The target is a CASTOR ACT domain-containing protein.

Target sequence: MARMTLAVHSQLYSIHSFSPDASIAAEIFQQDMFFVGKTKDELSVVVPAELNLDSLEEESNWRCIEVIGPLGFSMTGILASVSGALADADISIFAISTFDTDYILVKRDKLSKAIIALKKKNYQITEY

Starting nanobody, numbered sequentially along the chain: EVQLVESGGGLVQAGGSLRLSCVASGISISGRRSAWYRQPPGNERDWVATIHGGSTVYADSVKGRFTVSRDNAKNTLYLQMNSLEPEDTATYYCWDNRENIWGQGTLVTVSS

This is the structural model for those sequences.
Amino acid sequence: MARMTLAVHSQLYSIHSFSPDASIAAEIFQQDMFFVGKTKDELSVVVPAELNLDSLEEESNWRCIEVIGPLGFSMTGILASVSGALADADISIFAISTFDTDYILVKRDKLSKAIIALKKKNYQITEY
Amino acid sequence: EVQLVESGGGLVQAGGSLRLSCVASGISISGRRSAWYRQPPGNERDWVATIHGGSTVYADSVKGRFTVSRDNAKNTLYLQMNSLEPEDTATYYCWDNRENIWGQGTLVTVSS
């Protein structure tokens, strides 16, 4: 039985909102980690805080918690469990799933509380 | 059939080194997210290191001492363990992200 491991990234991130018709700046693709989501109503971009973007709205001061594993057939159960633990601690999240894993963003000032809540649920927490 | 088989474990004195191997069959490990875990006696299985493409990341307890690598031609994942400490005593397992499969493990015992 392997304990689920989560890793905390050291960087701060910002979440930006653009109109759905906006162009994606080329410099975003130069970042080691970024996320882009597009719907008919919005272009949403997550980038390191150092990157200045001319967006309509910005939510700053996010830290990223990555699911290291183990992962597999219960991917939806993993996100539900992590988000449930954080919800029980009254911590708002921004969740992103990729092909390999999930990323959960929490505000910087909530990170310590988030780590405590996750450890109580027997998650192993490590840092990049 | 998909299998992961670890080897290279054994008894070693504190301060010593070991190199673990994990040979994959039935899948190619090239470019995949693969990892080493360890289970100390009587404890849960804990994450040690991950390799994905060319990037590596390590648990704080092993940083600077352990190195994960991969030989795609041999379809083999490696864990180089240096400056071993008694708390590194554990059964070491390799894991593949896509298949969510484990090897049978290889025992490492570090004596003081």
């Amino acid at each position: 039985m392997a304990r689920m491991t989560l890793a905390v990234h050291s960087q701060l991130y910002s979440i930006h909102s653009f109109s759905p018709d906006a162009s994606i700046a080329a410099e975003i693709f130069q970042q080691d980690m970024f996320f882009v989501g597009k719907t008919k109503d919005e272009l949403s971009v997550v980038v390191p805080a150092e990157l200045n973007l001319d967006s309509l709205e910005e939510e700053s001061n996010w830290r990223c918690i990555e699911v290291i594993g183990p992962l597999g057939f219960s991917m939806t159960g993993i996100l539900a469990s992590v988000s449930g633990a954080l919800a029980d601690a009254d911590i708002s999240i921004f969740a992103i799933s990729t092909f390999d894993t999930d990323y959960i963003l929490v505000k910087r000032d909530k990170l310590s509380k988030a780590i405590i809540a996750l450890k109580k649920k027997n998650y192993q927490i490590t840092e990049y | 059939e998909v299998q992961l088989v670890e080897s290279g474990g054994g008894l070693v004195q504190a301060g010593g080194s070991l190199r673990l191997s994990c040979v994959a069959s039935g899948i190619s490990i090239s470019g995949r997210r693969s990892a080493w875990y360890r289970q100390p006696p009587g404890n849960e299985r804990d994450w040690v290191a991950t390799i994905h493409g060319g990037s590596t990341v390590y648990a704080d307890s092993v940083k600077g001492r352990f190195t994960v690598s991969r030989d795609n031609a041999k379809n083999t994942l490696y864990l180089q363990m240096n400056s071993l400490e008694p708390e590194d005593t554990a059964t070491y397992y390799c894991w593949d992200n896509r298949e969510n499969i484990w090897g049978q493990g290889t025992l490492v015992t570090v004596s003081s």

All structures and effects on binding described here come from computation, not from experiment.

The first design changes binder Asn97 to Gly, and predicted affinity is essentially unchanged. Asn97, in CDR3, hydrogen-bonds to target Asp100, whereas glycine only grazes target Leu71 and Gly72. Binder Arg98 picks up a salt bridge with Asp100, which may offset the lost bond. The starting nanobody remains the running best.

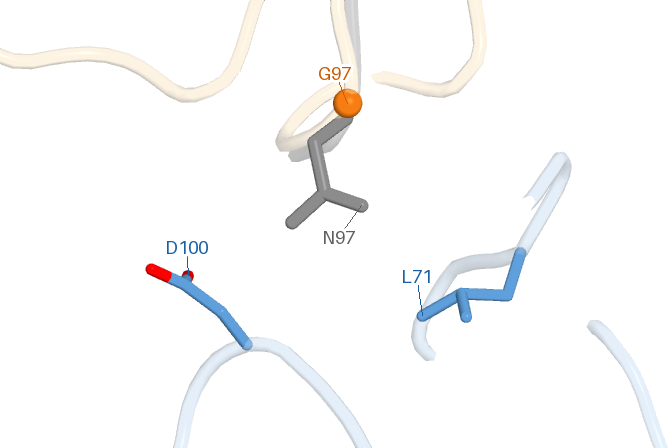
Binder Asn97 to Gly near target Leu71 and Asp100, with the old side chain in gray, the new residue in orange and the target in blue. Here and below, any dashes link polar atoms that lie close in one sampled model; the text counts only contacts that most of the models share.

Changing Thr50 to Val and Tyr58 to Val, both in CDR2, is predicted to be harmful. The original residues make only marginal contact, with target Ile68 and Thr126 respectively. The variant cannot be placed reliably on the target, so its contacts offer no explanation, and neither substitution can be singled out.

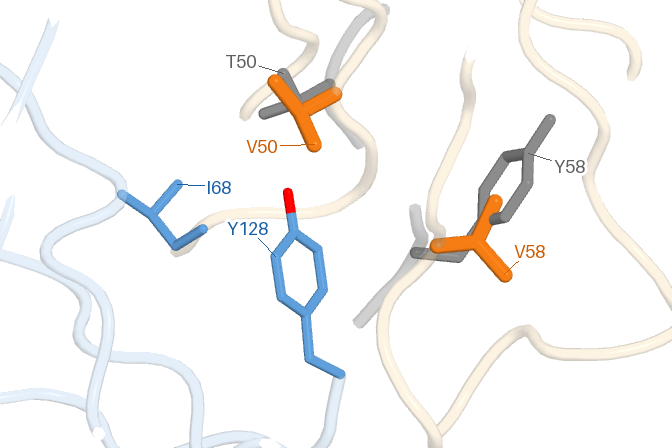
Binder Thr50 to Val and Tyr58 to Val, with target Ile68 and Tyr128.

With binder Asn97 to Tyr, predicted affinity decreases. Again, no dependable binding arrangement emerges. Since glycine is tolerated here, the bulk of the ring is a likelier cause than losing the asparagine's hydrogen bond to target Asp100.

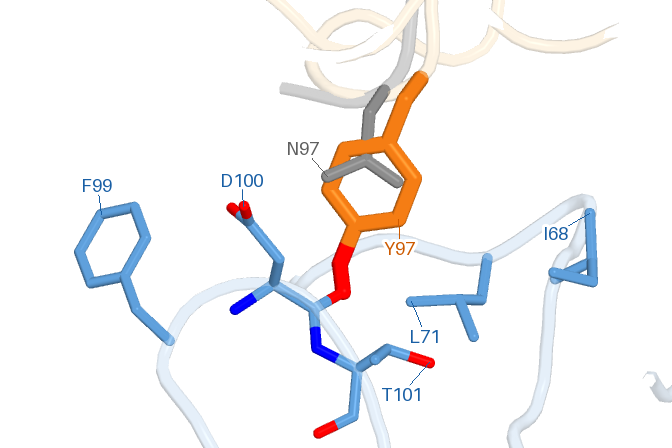
Binder Asn97 to Tyr, with target Ile68, Leu71, Phe99, Asp100 and Thr101.

Next door in CDR3, Arg98 to Asn is predicted to be harmless. Both side chains merely brush target Phe99. Binder Asn97 loses its hydrogen bond to target Asp100, another sign that this bond is dispensable. The substitution is not kept.

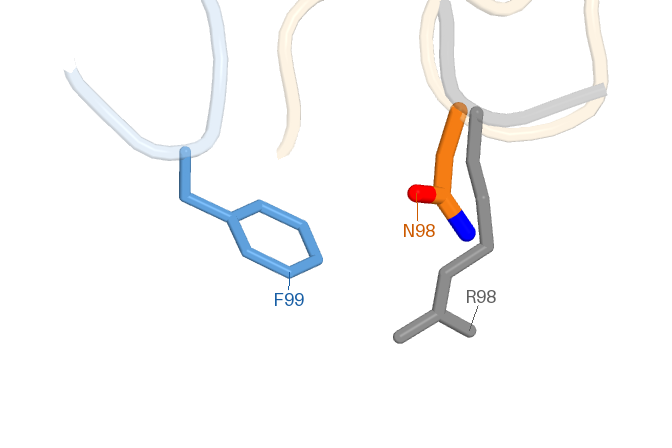
Binder Arg98 to Asn beside target Phe99.

In CDR1, Arg33 to Met increases predicted affinity greatly and gives a new running best. Arginine forms a salt bridge with target Glu66 and a hydrogen bond to the backbone of target Val67. Methionine instead packs against target Ile68 and Thr101. A flexible, nonpolar side chain plausibly suits this patch because it covers hydrophobic surface without the cost of stripping water from a charge.

The surrounding contacts shift too. Binder His52 hydrogen-bonds to target Glu66, while binder Arg32 rests against target Phe99 and forms a salt bridge with Asp100. Hydrogen bonds from binder Arg45 to target Arg3 and from binder Asn97 to target Asp100 are lost. Part of the gain may come from this rearrangement.

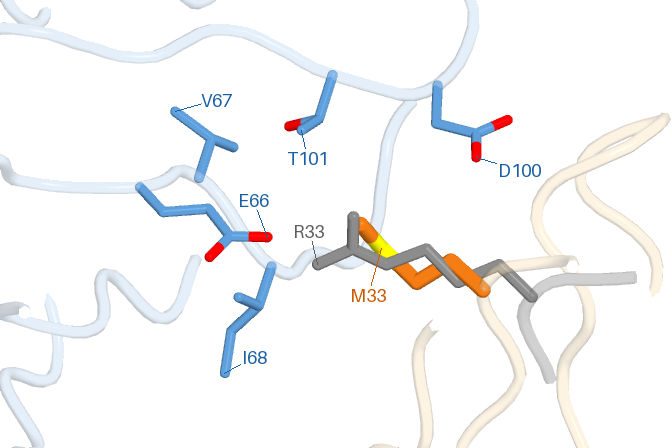
Binder Arg33 to Met, with target Glu66, Val67, Ile68, Asp100 and Thr101.

On the Met33 background, Thr56 to Val in CDR2 with Trp95 to Glu in CDR3 is level by the score and is not kept. Position 56 gives up a faint contact with target Tyr128. Glutamate loses most of the tryptophan's packing against target Pro70 and Leu71, and binder Arg32 loses its new contacts. Gains elsewhere may compensate, as binder Val57 and Asn97 engage target Ile68 and binder Lys63 bonds to the backbone of target Glu127.

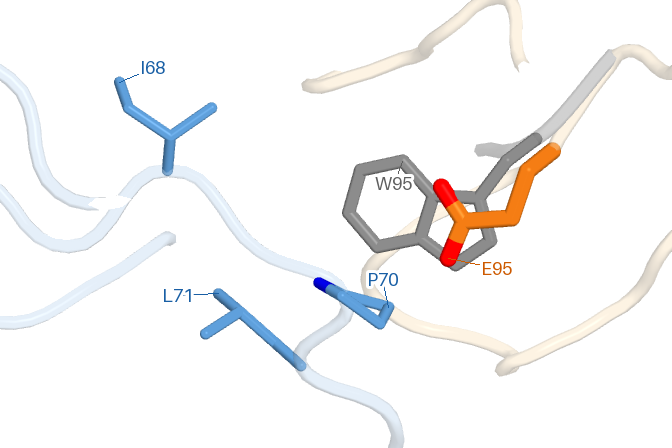
Binder Trp95 to Glu, with target Ile68, Pro70 and Leu71.

Asn100 to Pro, in CDR3, leaves predicted affinity about where it is. Asparagine bonds to the backbone of target Leu71 and lies against Gly72, whereas proline packs against target Leu71 and Met75. The exchange of polar for nonpolar contact appears even, and the running best stands.

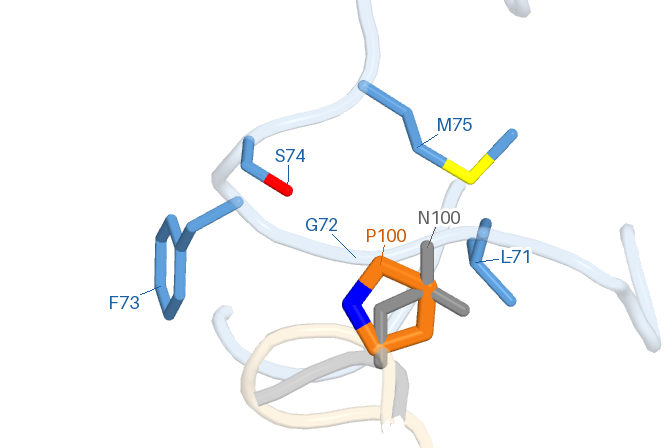
Binder Asn100 to Pro beside the target loop from Leu71 to Met75.

Gly31 to Tyr, in CDR1, is predicted to be neutral and is not carried forward. Either residue only skims target Asp100, so the added ring seems to find nothing to pack against.

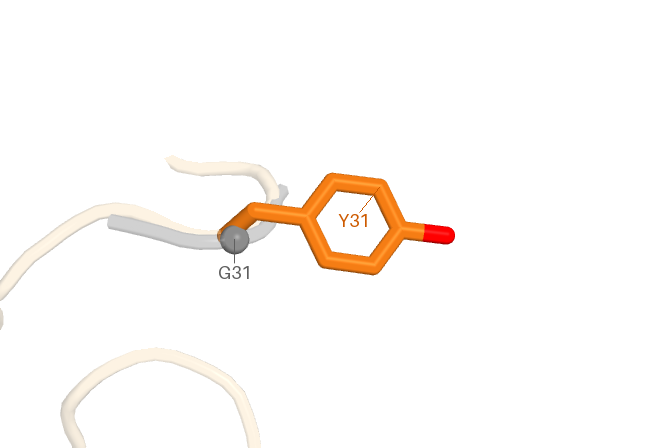
Binder Gly31 to Tyr, with no target residue near enough to draw.

A design with Thr56 to Tyr and Ala59 to Gly, both in CDR2, is comparable by the score. Position 56 stays at the fringe of target Tyr128, and position 59 has no lasting contact in either form. Binder Val57 gains packing against target Thr126, but the running best is unchanged.

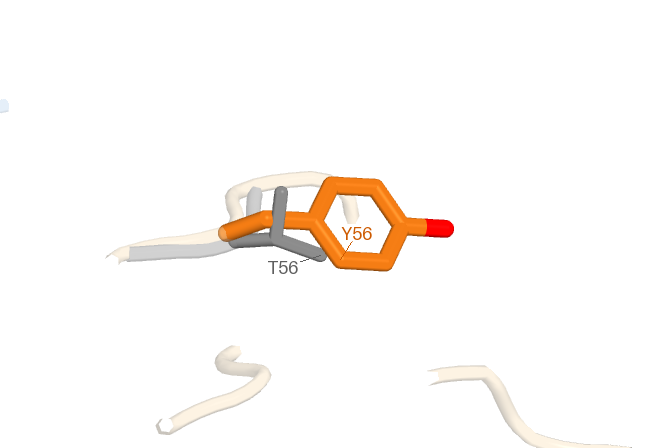
Binder Thr56 to Tyr, with no target residue within drawing range.

Combining Ser34 to Met in CDR1 with Val57 to Ile in CDR2 is predicted to be helpful, and both join the running best. Valine packs against target Tyr128, and isoleucine, one carbon larger, reaches Thr126 as well. Position 34 has no persistent target contact before or after, so any effect there is presumably indirect. Meanwhile, binder Arg98 takes over from Arg32 at target Phe99 and Asp100, and binder Met33 loses contact with target Thr101. The broader packing of isoleucine is a reasonable explanation, but neither substitution is tested alone.

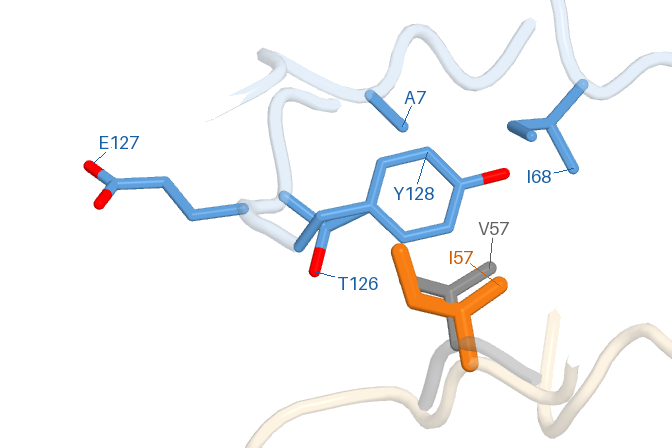
Binder Val57 to Ile, with target Ala7, Ile68 and Thr126 through Tyr128.

Predicted affinity increases with binder Trp95 to Tyr, which is carried forward. Tyrosine keeps the packing against target Pro70 and replaces packing against Leu71 with a hydrogen bond to its backbone. Binder Asn97 shifts its hydrogen bond from the backbone of target Asp100 to that of Ile68, and binder Asn100 settles against target Gly72. A smaller ring with a hydroxyl may be a closer match for a loop that offers both a proline face and free backbone groups.

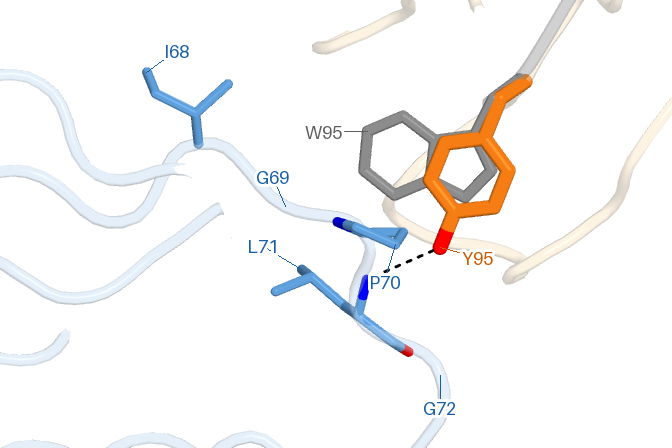
Binder Trp95 to Tyr, with target Ile68 through Gly72.

The CDR3 pair Asn97 to Leu and Asn100 to Thr is far inferior to the running best by the score. Leucine still packs against target Leu71, but its side chain cannot hydrogen-bond to the backbone of Ile68. Threonine retains little contact with target Gly72. Leaving a backbone group without its partner could be costly, although the two effects cannot be separated.

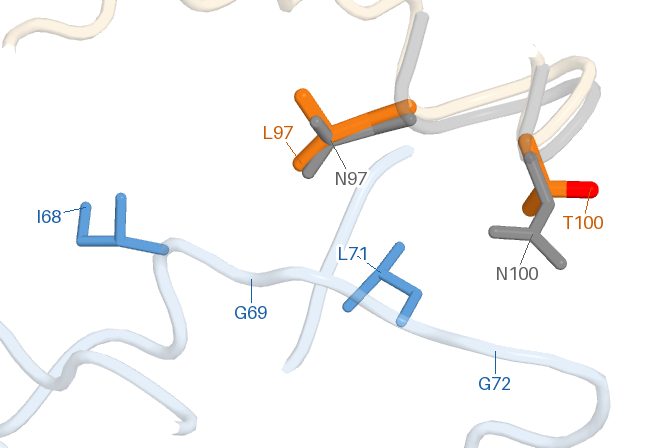
Binder Asn97 to Leu and Asn100 to Thr, with target Ile68, Gly69, Leu71 and Gly72.

Tyr58 to Ser in CDR2, together with Tyr95 to Glu in CDR3, decreases predicted affinity. Position 58 remains in glancing contact with target Thr126, while glutamate loses both the close packing against target Pro70 and the bond to Leu71. The contacts point toward position 95. However, an earlier design tolerates glutamate there, and both designs that replace Tyr58 fare poorly, so either substitution may contribute.

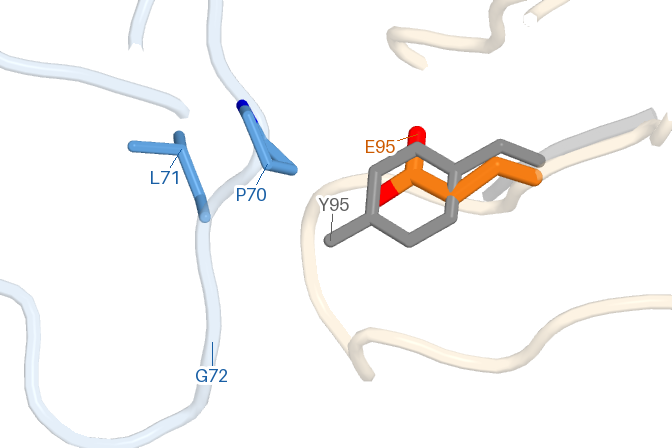
Binder Tyr95 to Glu, with target Pro70, Leu71 and Gly72.

Changing binder Ile57 to Met and Arg98 to Ile is predicted to be very harmful. Methionine keeps target Tyr128 but trades Thr126 for Ile68. Position 98 moves from target Phe99 to Asp100, placing a nonpolar group against a charged residue, which is probably unfavorable. Binder Thr50 and Asn97 also lose their packing against target Ile68 and Leu71, respectively. A new hydrogen bond from binder Ser55 to target Tyr128 evidently does not make up for the combined changes.

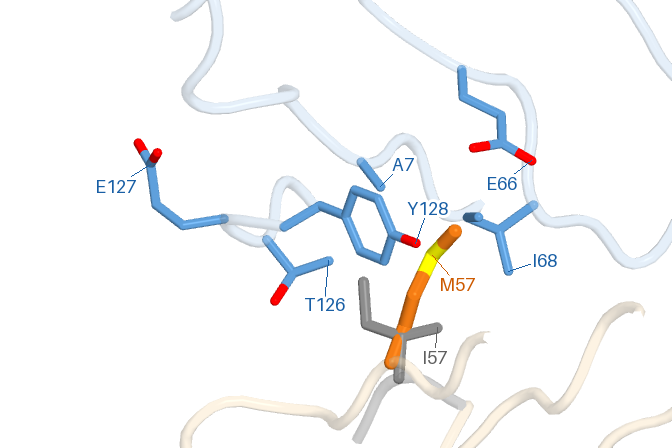
Binder Ile57 to Met, with target Ala7, Glu66, Ile68 and Thr126 through Tyr128.

The single CDR2 substitution His52 to Thr is inferior by the score. Histidine both hydrogen-bonds to target Asp100 and packs against it, whereas threonine makes no stable contact. Although threonine can donate a hydrogen bond, it is probably too short to reach.

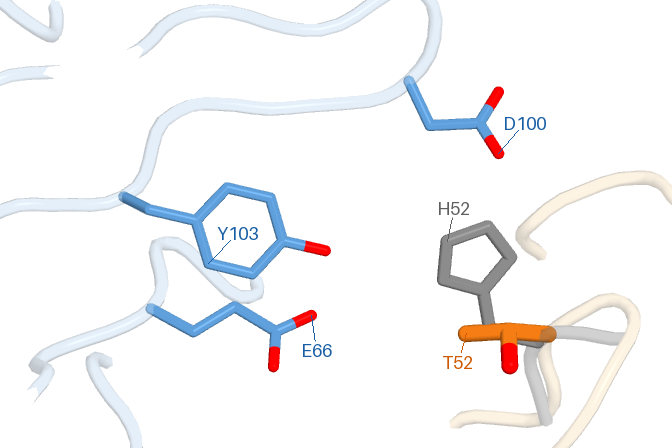
Binder His52 to Thr, with target Glu66, Asp100 and Tyr103.

Binder Tyr95 to His is predicted to be harmless, and the running best keeps tyrosine. The histidine ring still lies against target Pro70, but its position no longer bonds to Leu71, and binder Asn100 loses its packing against target Gly72. In apparent compensation, binder Asn97 and Arg98 form hydrogen bonds along the target backbone from Leu71 to Phe73.

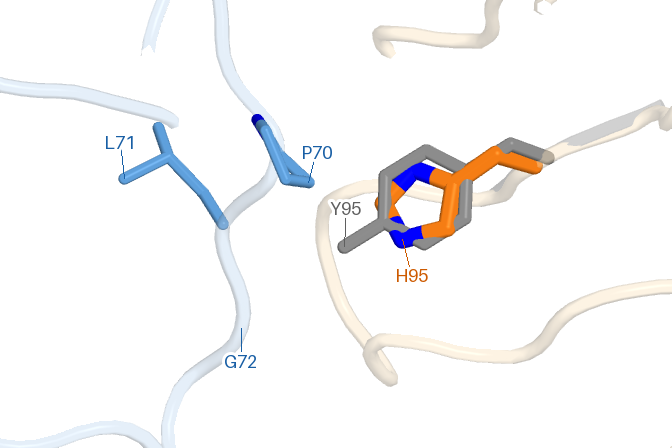
Binder Tyr95 to His, with target Pro70, Leu71 and Gly72.

With binder Asn97 to Phe and Asn100 to Thr, predicted affinity decreases sharply. Phenylalanine spreads over target Ile68, Gly69 and Leu71 but forfeits the backbone hydrogen bond, and threonine leaves target Gly72 for a slight contact with Phe73. New contacts from binder Thr50 and Ile57 to target Ile68 do not rescue the design. Every large replacement for Asn97 accompanies a decline, but the two steepest also contain Thr100, which may share the blame.

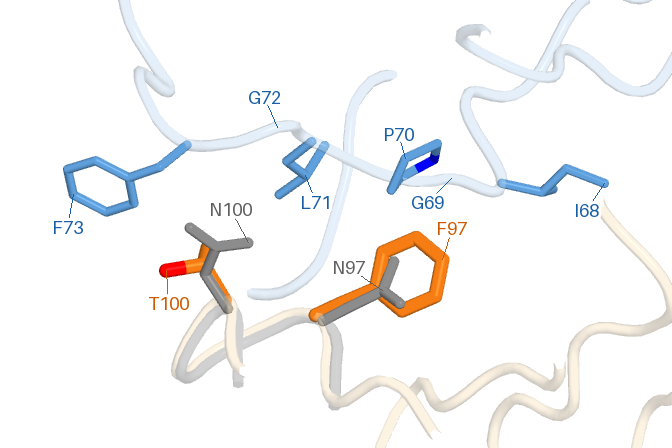
Binder Asn97 to Phe and Asn100 to Thr, with target Ile68 through Phe73.

The best design overall carries Arg33 to Met, Ser34 to Met, Val57 to Ile and Trp95 to Tyr. It is far superior to the starting nanobody by the score, and its interface is modelled with confidence.

Final sequence: EVQLVESGGGLVQAGGSLRLSCVASGISISGRMMAWYRQPPGNERDWVATIHGGSTIYADSVKGRFTVSRDNAKNTLYLQMNSLEPEDTATYYCYDNRENIWGQGTLVTVSS

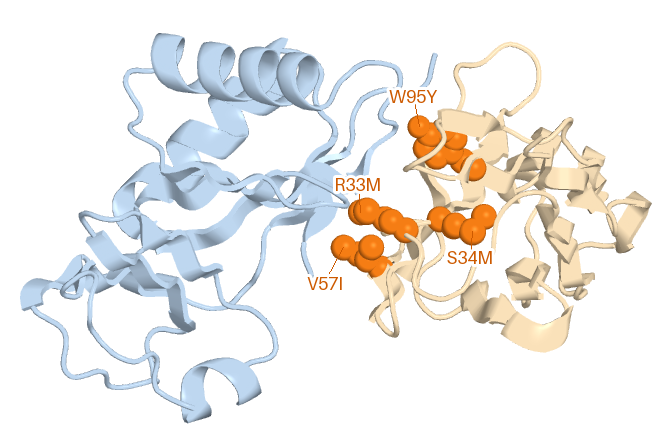
The final complex, with the target in pale blue, the binder in pale orange and the substituted side chains as orange spheres.

The predictions favor a binder that covers this target's strands with uncharged side chains. The clearest preference is for methionine over arginine at binder position 33, next to target Ile68, which binder Trp47 and Thr50 also cover. Binder Ile57, favored in company with Met34, extends the packing to target Thr126 and Tyr128. Target Pro70 is met by rings: framework Tyr37 and Trp102, and tyrosine or histidine at binder position 95.

Around this packing, the predictions favor polar residues that reach specific partners, namely binder His52 at target Asp100 and the compact binder Asn97 at the backbone of target Ile68. They argue against shortening position 52 to threonine or placing a bulky side chain at 97. Less certainly, because the evidence comes from paired substitutions, they also argue against Val50, Met57, Glu95 in place of tyrosine, Ile98, Thr100 and the loss of Tyr58 in the binder. Adding a ring at the peripheral binder positions 31 or 56 brings no predicted benefit.